# Fitting a helical minibinder to a DUF4142 protein

How can a small protein cover an oily surface that is interspersed with charges? Burying nonpolar side chains is favorable, but stripping water from a charged group is costly unless it finds a partner. A helical site on the DUF4142 domain-containing protein from an Anaerolineae bacterium poses this problem for a 71-residue minibinder.

Target sequence: MPTLSTYLVLLRRISKLRRRHLLTTCLLLCLTLLAGCANQPAAATPTPSPFPTFDLSELPPPGGETPPEPIAPPDVQAYLAEVASYASPSIIAAAPEFSVERLDGIVATLEAVSVPPEMIPAHETLLKGFRTIVEGRRIHVENIGDGAQQAEARSLTDFGQLLLQEHVQIVNAYLAALGATPVP

Starting binder: RREERQLRWLMRLFRRAFRQMIRRRRRARRRRQRSGRPSAAQRQRAAREQEEEEEGFFRAFFRLIRLYLRS

Folding the sequences together gives this model.
């Protein structure tokens, strides 16, 4: 019993110290980001990538030729089809409420997926998203009645959900880059 | 370099999650005010819940950093 009390005191000191250091680091990073935004007021303005040469309708795109549709390589297409059911908006919204057993199954299935080299960052983000949600759900079901652990578990599922959304953004950025690459 | 990109990405994630926590807190406060003026006991409970939520948020973020940086 005295050992537990000593341990709790030490944990409170460590948490307090880390919190102050992290608050200082977070404030510095926030100030850096704010200064960057203030120094780049035009960053939010959407500008069409080509400032076009006006009145060139006769030259670049002949009216009879359509641009080729962007096509991902076959191994990427197979990958995206394989993981599509885990990255849908409905699954991402519902994932924080899935059972630990269901989430463990999803992680195991995703770990077995053959991942093209181009998709490794997207797939790692997807896996980390579900792993973070599983950890949060496990804490939740194992610690019912502990408010501090329930708060941690909720934050973990929130972080995991944001990671699942980030996976979608990585995939969409890749597909958009393919669509911008072909020239007719 | 890689660590700098990961830190920037993690701070973006932190900011998004923090905004979500703040939005939920504002909604809860509005619901309490619709029920009438809060008592001293209600304010004390809300303060404890806020402290718990903040500690849980930071603990969750540090756990995520450990998981992400180890892999």
């Amino acid at each position: 019993m005295p050992t537990l009390s000593t341990y709790l005191v030490l944990l409170r000191r460590i948490s307090k110290l880390r919190r102050r250091h992290l608050l200082t680091t977070c404030l510095l990073l926030c100030l850096t980001l704010l200064a960057g935004c203030a120094n780049q007021p035009a960053a939010a303005t959407p500008t069409p990538s080509p400032f076009p040469t006006f009145d060139l309708s006769e030259l670049p795109p002949p009216g009879g030729e359509t641009p080729p549709e962007p096509i991902a390589p076959p191994d990427v297409q197979a990958y995206l089809a394989e993981v599509a059911s885990y990255a849908s908006p409905s699954i991402i919204a519902a994932a924080p409420e899935f059972s630990v057993e269901r989430l463990d199954g999803i992680v195991a299935t995703l770990e077995a997926v053959s991942v093209p080299p181009e998709m490794i960052p997207a797939h790692e983000t997807l896996l980390k998203g579900f792993r973070t949600i599983v950890e949060g759900r496990r804490i939740h079901v194992e610690n019912i009645g502990d408010g501090a652990q329930q708060a941690e578990a909720r934050s973990l599922t929130d972080f995991g959900q944001l990671l699942l959304q980030e996976h979608v953004q990585i995939v969409n950025a890749y597909l958009a880059a393919l669509g911008a690459t072909p020239v007719p | 370099r890689r660590e700098e990109r990961q830190l920037r990405w993690l701070m973006r994630l932190f900011r998004r999650a923090f905004r979500q926590m703040i939005r939920r807190r504002r909604r809860a406060r509005r619901r309490r005010q619709r029920s009438g003026r809060p008592s001293a006991a209600q304010r004390q409970r809300a303060a404890r819940e806020q402290e718990e939520e903040e500690e849980g948020f930071f603990r969750a973020f540090f756990r995520l950093i450990r998981l992400y940086l180890r892999s």

All structures and outcomes here are computed, with nothing measured at the bench. Each trial mutates the current lead, initially the starting binder, and residues are the binder's unless assigned to the target.

## 1. What does Ala17Asp/Phe62Gln do?

Ala17, on the first helix, rests against target Phe159, while Phe62, on the second, has no consistent partner. The pair is predicted to be severely damaging and is dropped. No reliable binding arrangement emerges. Placing a carboxylate against an aromatic ring is a plausible cause, though Gln62 may contribute.

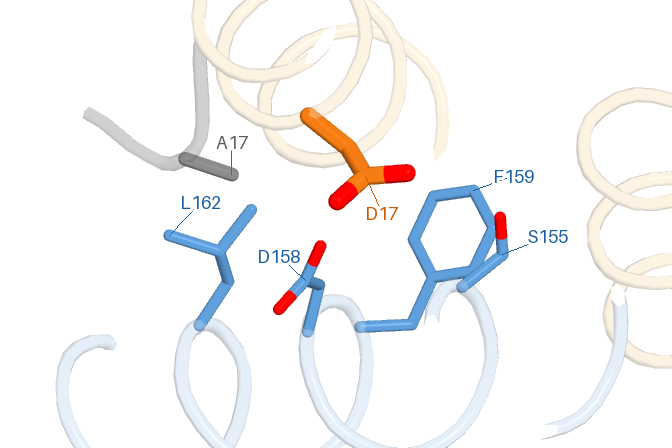
Ala17Asp, with the old side chain in gray, the new in orange, and target Ser155, Asp158, Phe159 and Leu162 in blue. In every panel, a dashed line is a polar contact in that particular model; the text goes by what most predictions agree on, which may be fewer bonds.

## 2. How does Phe57Met/Arg63Gly fare?

On the second helix, Phe57 touches target Phe159, and Arg63 lies against target Leu156 while forming salt bridges to target Glu135 and Glu152. The variant ranks far lower and is discarded. It cannot be placed confidently on the target. Glycine removes the charge and may loosen the helix, while methionine gives up an aromatic face.

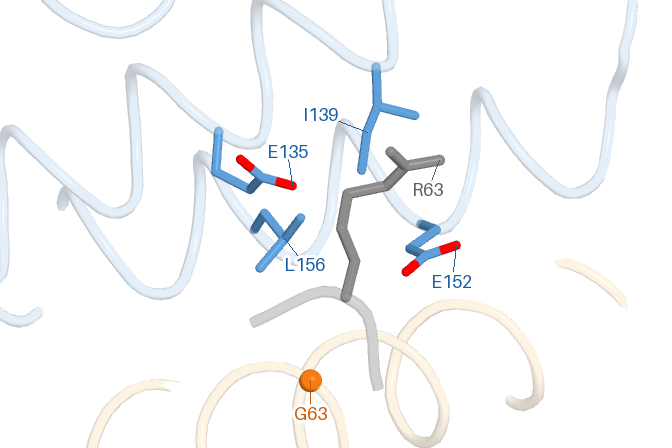
Arg63Gly beside target Glu135, Ile139, Glu152 and Leu156.

## 3. What comes of Phe14Tyr/Arg63Ala?

Phe14, on the first helix, grazes target Phe159, and Arg63 bridges the two target glutamates. This is a poorer predicted binder, so the current lead stands. The binder shifts, with Tyr14 still grazing the same ring and Ala63 scarcely reaching target Leu156. The lost salt bridges are the likeliest cause, although the added hydroxyl is not tested separately.

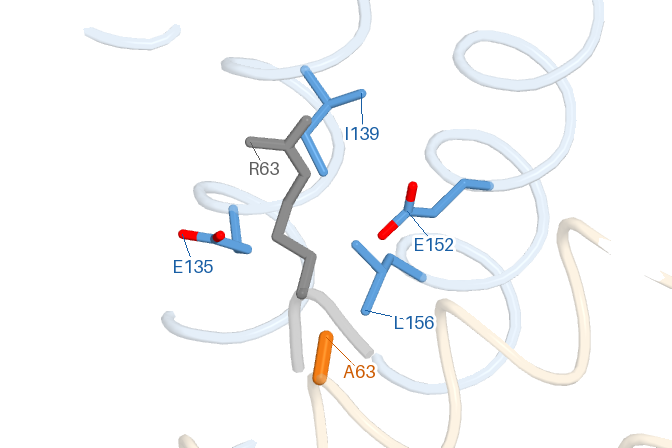
Arg63Ala with target Glu135, Ile139, Glu152 and Leu156.

## 4. Does Arg31Glu change anything?

Arg31 sits on the first helix without a lasting target contact. Reversing its charge is predicted to be harmless but brings no gain, and it is not kept. Although the binder moves, Glu31 also finds no partner, which probably explains the indifference.

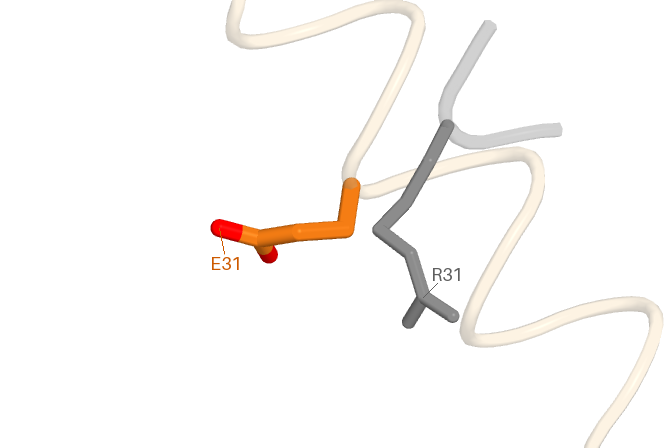
Arg31Glu, with no target residue near enough to draw.

## 5. What happens with Leu64Tyr?

Leu64, on the second helix, nestles against target Thr132 and Phe159. The mutant underperforms in silico and is set aside. Tyr64 keeps target Phe159 but trades target Thr132 for Leu163, and Leu13 loses its own hold on target Phe159. The larger ring seems to push the binder out of its previous fit.

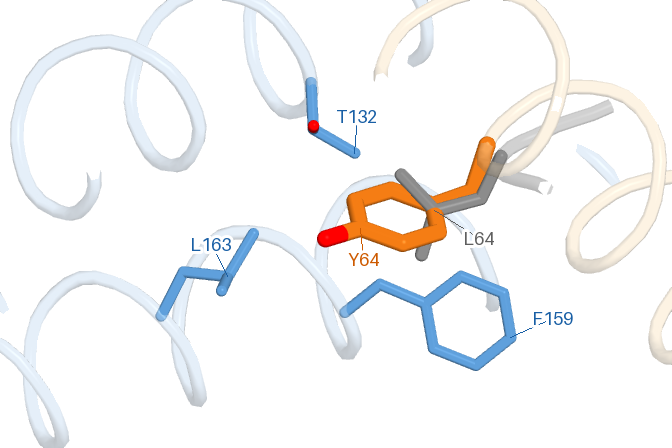
Leu64Tyr near target Thr132, Phe159 and Leu163, with the old binder overlaid on the new pose.

## 6. How does Phe57Met/Leu64Phe compare?

Both original residues meet target Phe159, and Leu64 also meets target Thr132. The combination is predicted to be very harmful and is dropped. Met57 only brushes target Ser155, while Phe64 retains leucine's partners and adds target Leu163. Some packing appears elsewhere, but Arg16 loses its hydrogen bond to target Gln165. Losing one ring at 57 and accommodating another at 64 may both cost something.

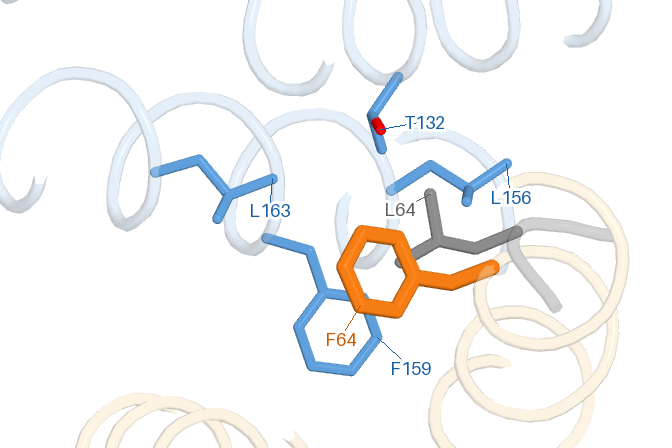
Leu64Phe among target Thr132, Leu156, Phe159 and Leu163.

## 7. What follows from Ala60Tyr/Tyr68Ser?

Along the second helix, Ala60 sits against target Ser155, Leu156 and Phe159, and Tyr68 leans on target Lys128. The result is a far poorer predicted binder and is not retained. No dependable complex is obtained. Tyrosine probably cannot fit where a methyl group sat, though the ring lost at 68 could also matter.

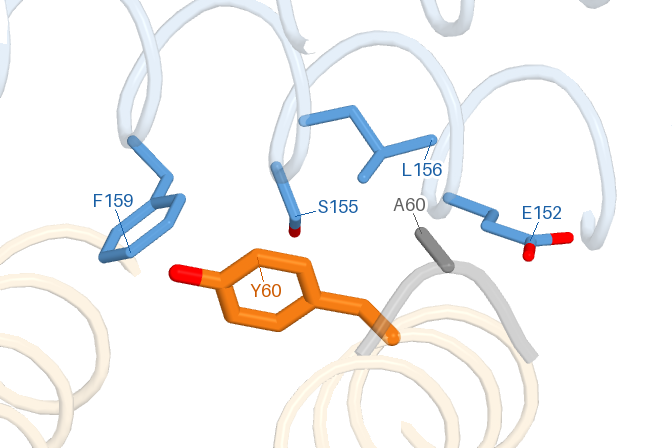
Ala60Tyr facing target Glu152, Ser155, Leu156 and Phe159.

## 8. What does Leu67Ile/Tyr68Val do?

Near the end of the second helix, Leu67 skims target Glu135 and Tyr68 contacts target Lys128. The variant ranks higher and becomes the current lead. As the binder resettles, Ile67 presses against target Thr132 and Glu135, and Val68 still reaches target Lys128. Arg63 gains target Ile139, while Leu13 leaves target Leu162. Isoleucine's branching may suit this surface better, but neither mutation is tested alone.

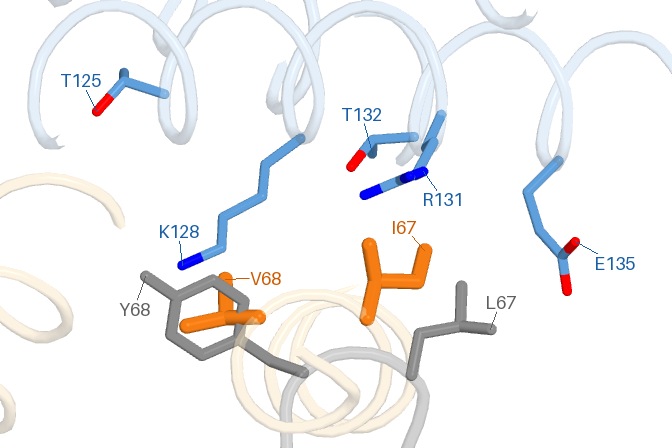
Leu67Ile/Tyr68Val alongside target Thr125, Lys128, Arg131, Thr132 and Glu135.

## 9. Where does Arg24Lys/Phe61Met rank?

Arg24, on the first helix, pairs with target Asp158, and Phe61, on the second, touches target Phe159. This design ranks lower and is discarded. Lys24 preserves the salt bridge, and Met61 meets target Cys30 and Phe159. However, the binder shifts and Ile67 and Val68 lose their packing, so these conservative changes may exact their price farther along the interface.

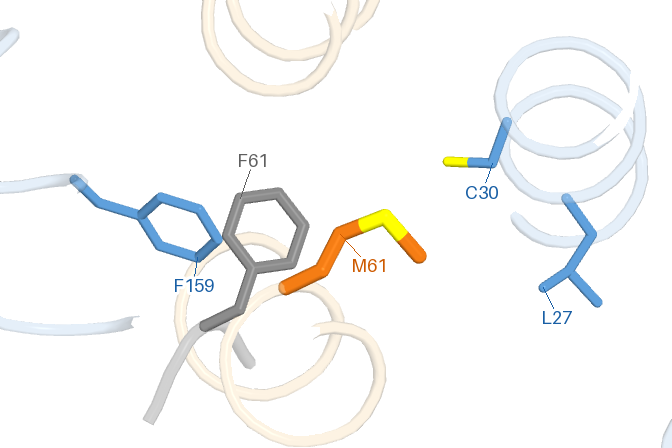
Phe61Met with target Leu27, Cys30 and Phe159.

## 10. What is the effect of Trp9Leu?

Trp9, early in the first helix, covers target Leu163 and donates a hydrogen bond to target Glu166. The mutation is predicted to be advantageous and joins the current lead. Leu9 touches both residues without that bond. Leu13 regains target Leu162 and Phe58 reaches target Cys26, though some contacts around positions 64 to 68 disappear. A smaller side chain may let the helices seat better overall.

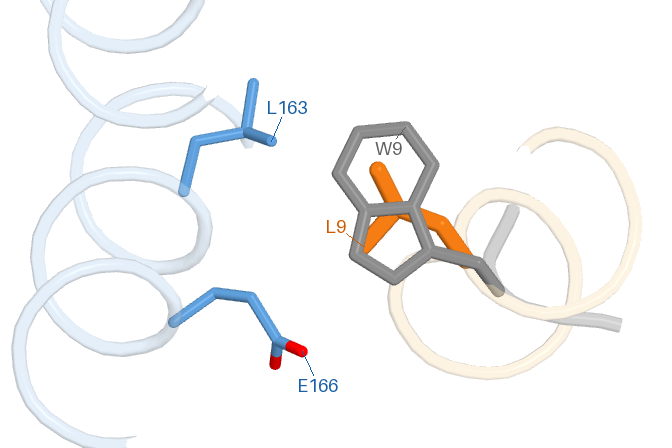
Trp9Leu beside target Leu163 and Glu166, with the old binder superimposed on the new pose.

## 11. Does Arg2Lys/Arg16Gln make a difference?

On the first helix, Arg2 has no regular partner, while Arg16 lies along target Leu162 and hydrogen-bonds to target Gln165. The pair is predicted to be tolerated, ranking about level, and is not adopted. Lys2 remains unengaged, and Gln16 keeps the packing but loses the bond. That bond apparently adds little, perhaps because water can replace it.

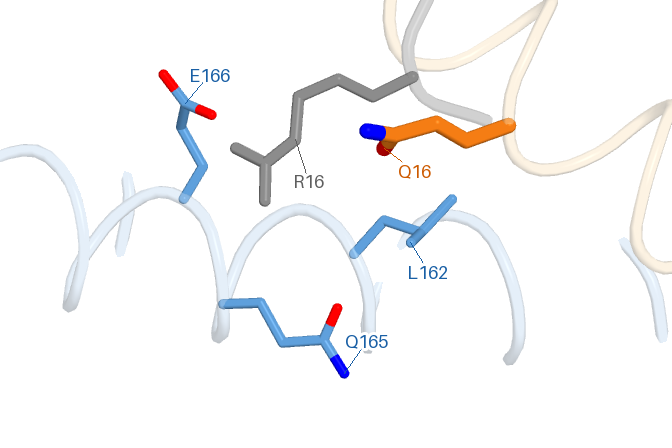
Arg16Gln near target Leu162, Gln165 and Glu166.

## 12. How does Glu52Gln fare?

Glu52, on the second helix, lies over target Gly147 and Ala148. Neutralizing it leaves the ranking essentially unchanged, and the current lead stays. The similarly shaped Gln52 touches the same residues, suggesting that this contact does not need a charge.

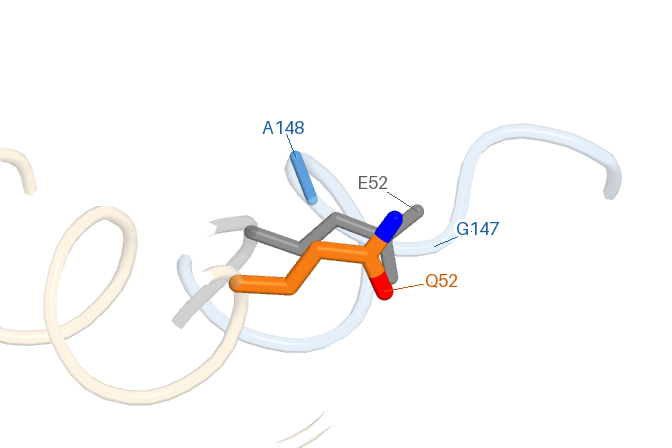
Glu52Gln against target Gly147 and Ala148.

## 13. What happens with Ala17Ile/Arg24Gly?

Ala17 abuts target Phe159, and Arg24 forms its salt bridge with target Asp158. The variant underperforms badly in silico and is dropped. Gly24 makes no lasting contact. Ile17 still touches target Phe159, but Leu13 and Phe61 no longer do, and new contacts elsewhere fail to compensate. Crowding by isoleucine, the missing salt bridge and glycine's flexibility could all contribute.

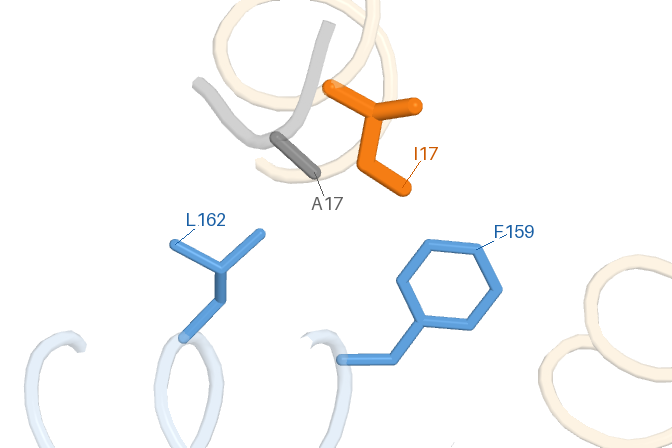
Ala17Ile next to target Phe159 and Leu162.

## 14. What comes of Arg16Gln/Arg23Gln?

Arg16 engages target Leu162 and Gln165, whereas Arg23, farther along the same helix, has no persistent contact. The changes are predicted to be harmless but no help, and are not carried forward. Gln16 again keeps only target Leu162, Gln23 stays free, and Phe58 slips off target Cys26. As in trial 11, the hydrogen bond appears dispensable.

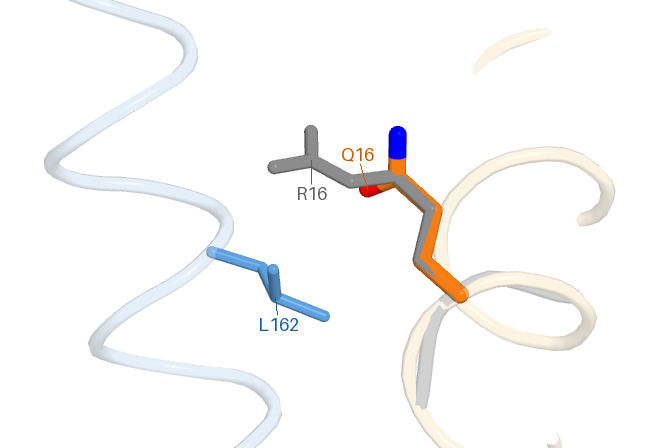
Arg16Gln by target Leu162, with the old binder overlaid on the new pose.

## 15. How does Phe14Val/Arg59His compare?

Phe14 now rests on target Cys30 and Leu33, and Arg59, on the second helix, forms a salt bridge with target Glu152. The pair is predicted to be strongly damaging and is rejected. Val14 merely grazes target Phe159, which Leu13 also lets go, and His59 touches target Glu152 without pairing charges. Valine is probably too short and histidine too seldom charged, though their shares cannot be separated.

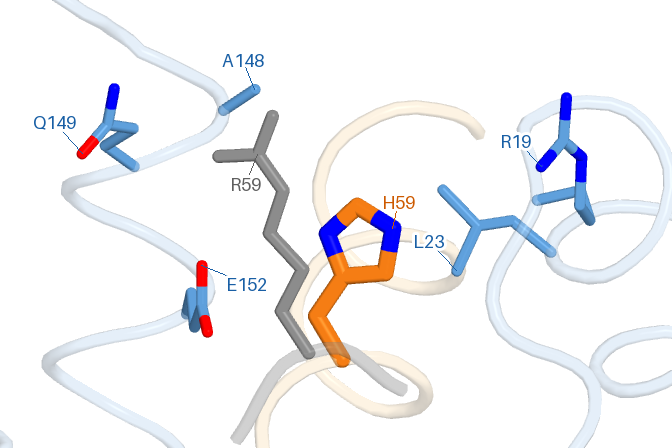
Arg59His with target Arg19, Leu23, Ala148, Gln149 and Glu152.

## 16. What does Gln20Ile/Arg70Ala do?

Gln20, on the first helix, lightly brushes target Asp158 and Leu162, while Arg70, on the second, has no stable partner. The variant outperforms the current lead in silico and replaces it. Ile20 settles against target Leu162, and Ala70 remains unengaged. The new nonpolar contact is the likelier explanation, although an effect of Ala70 cannot be excluded.

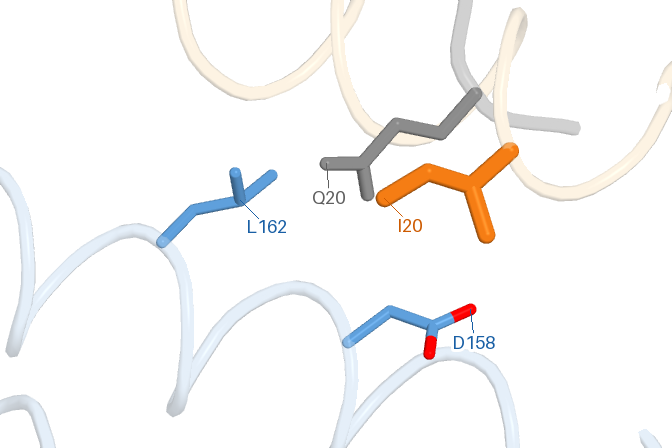
Gln20Ile beside target Asp158 and Leu162.

## Which design ranks highest?

The design from trial 16 is the overall best, carrying Trp9Leu/Gln20Ile/Leu67Ile/Tyr68Val/Arg70Ala. It ranks far above the starting binder, and its interface is predicted with confidence.

Final binder: RREERQLRLLMRLFRRAFRIMIRRRRRARRRRQRSGRPSAAQRQRAAREQEEEEEGFFRAFFRLIRIVLAS

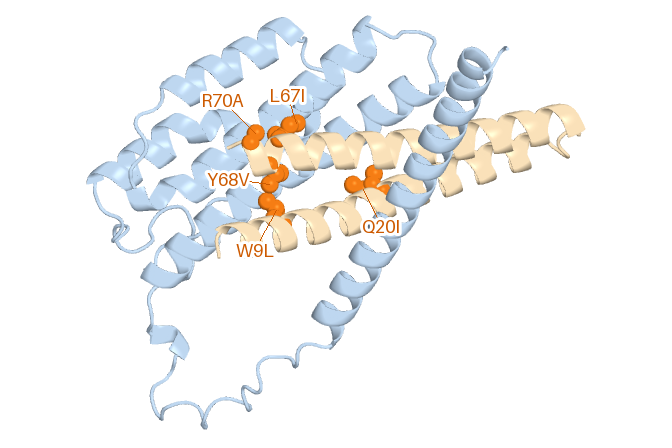
The final complex, with the target in pale blue, the binder in pale orange and the side chains changed from the start as orange spheres.

## What does this target want from a binder?

The predictions favor a nonpolar cluster around target Phe159, supplied by Leu13, Ala17, Phe57, Ala60, Phe61 and Leu64. Size appears to matter: alanine at 17 and 60, rings at 57 and 61, and leucine at 64. Met11, Phe14, Phe58 and Phe62 cover a second oily patch, from target Leu23 to Leu34. Toward the edges, the favored design uses aliphatic side chains at 9, 20, 67 and 68, although only Leu9 shows its benefit in isolation.

The predictions also favor positive charges opposite the target's acids: Arg63 for target Glu135 and Glu152, Arg59 for target Glu152, and Arg24 for target Asp158. Charge seems to matter little at 16, 23, 31 and 52.

The changes to avoid, mostly inferred from paired mutations, are bulk or charge at 17, rings at 60 or 64, loss of the rings at 14, 57 or 61, and removal of the salt bridges at 24, 59 or 63.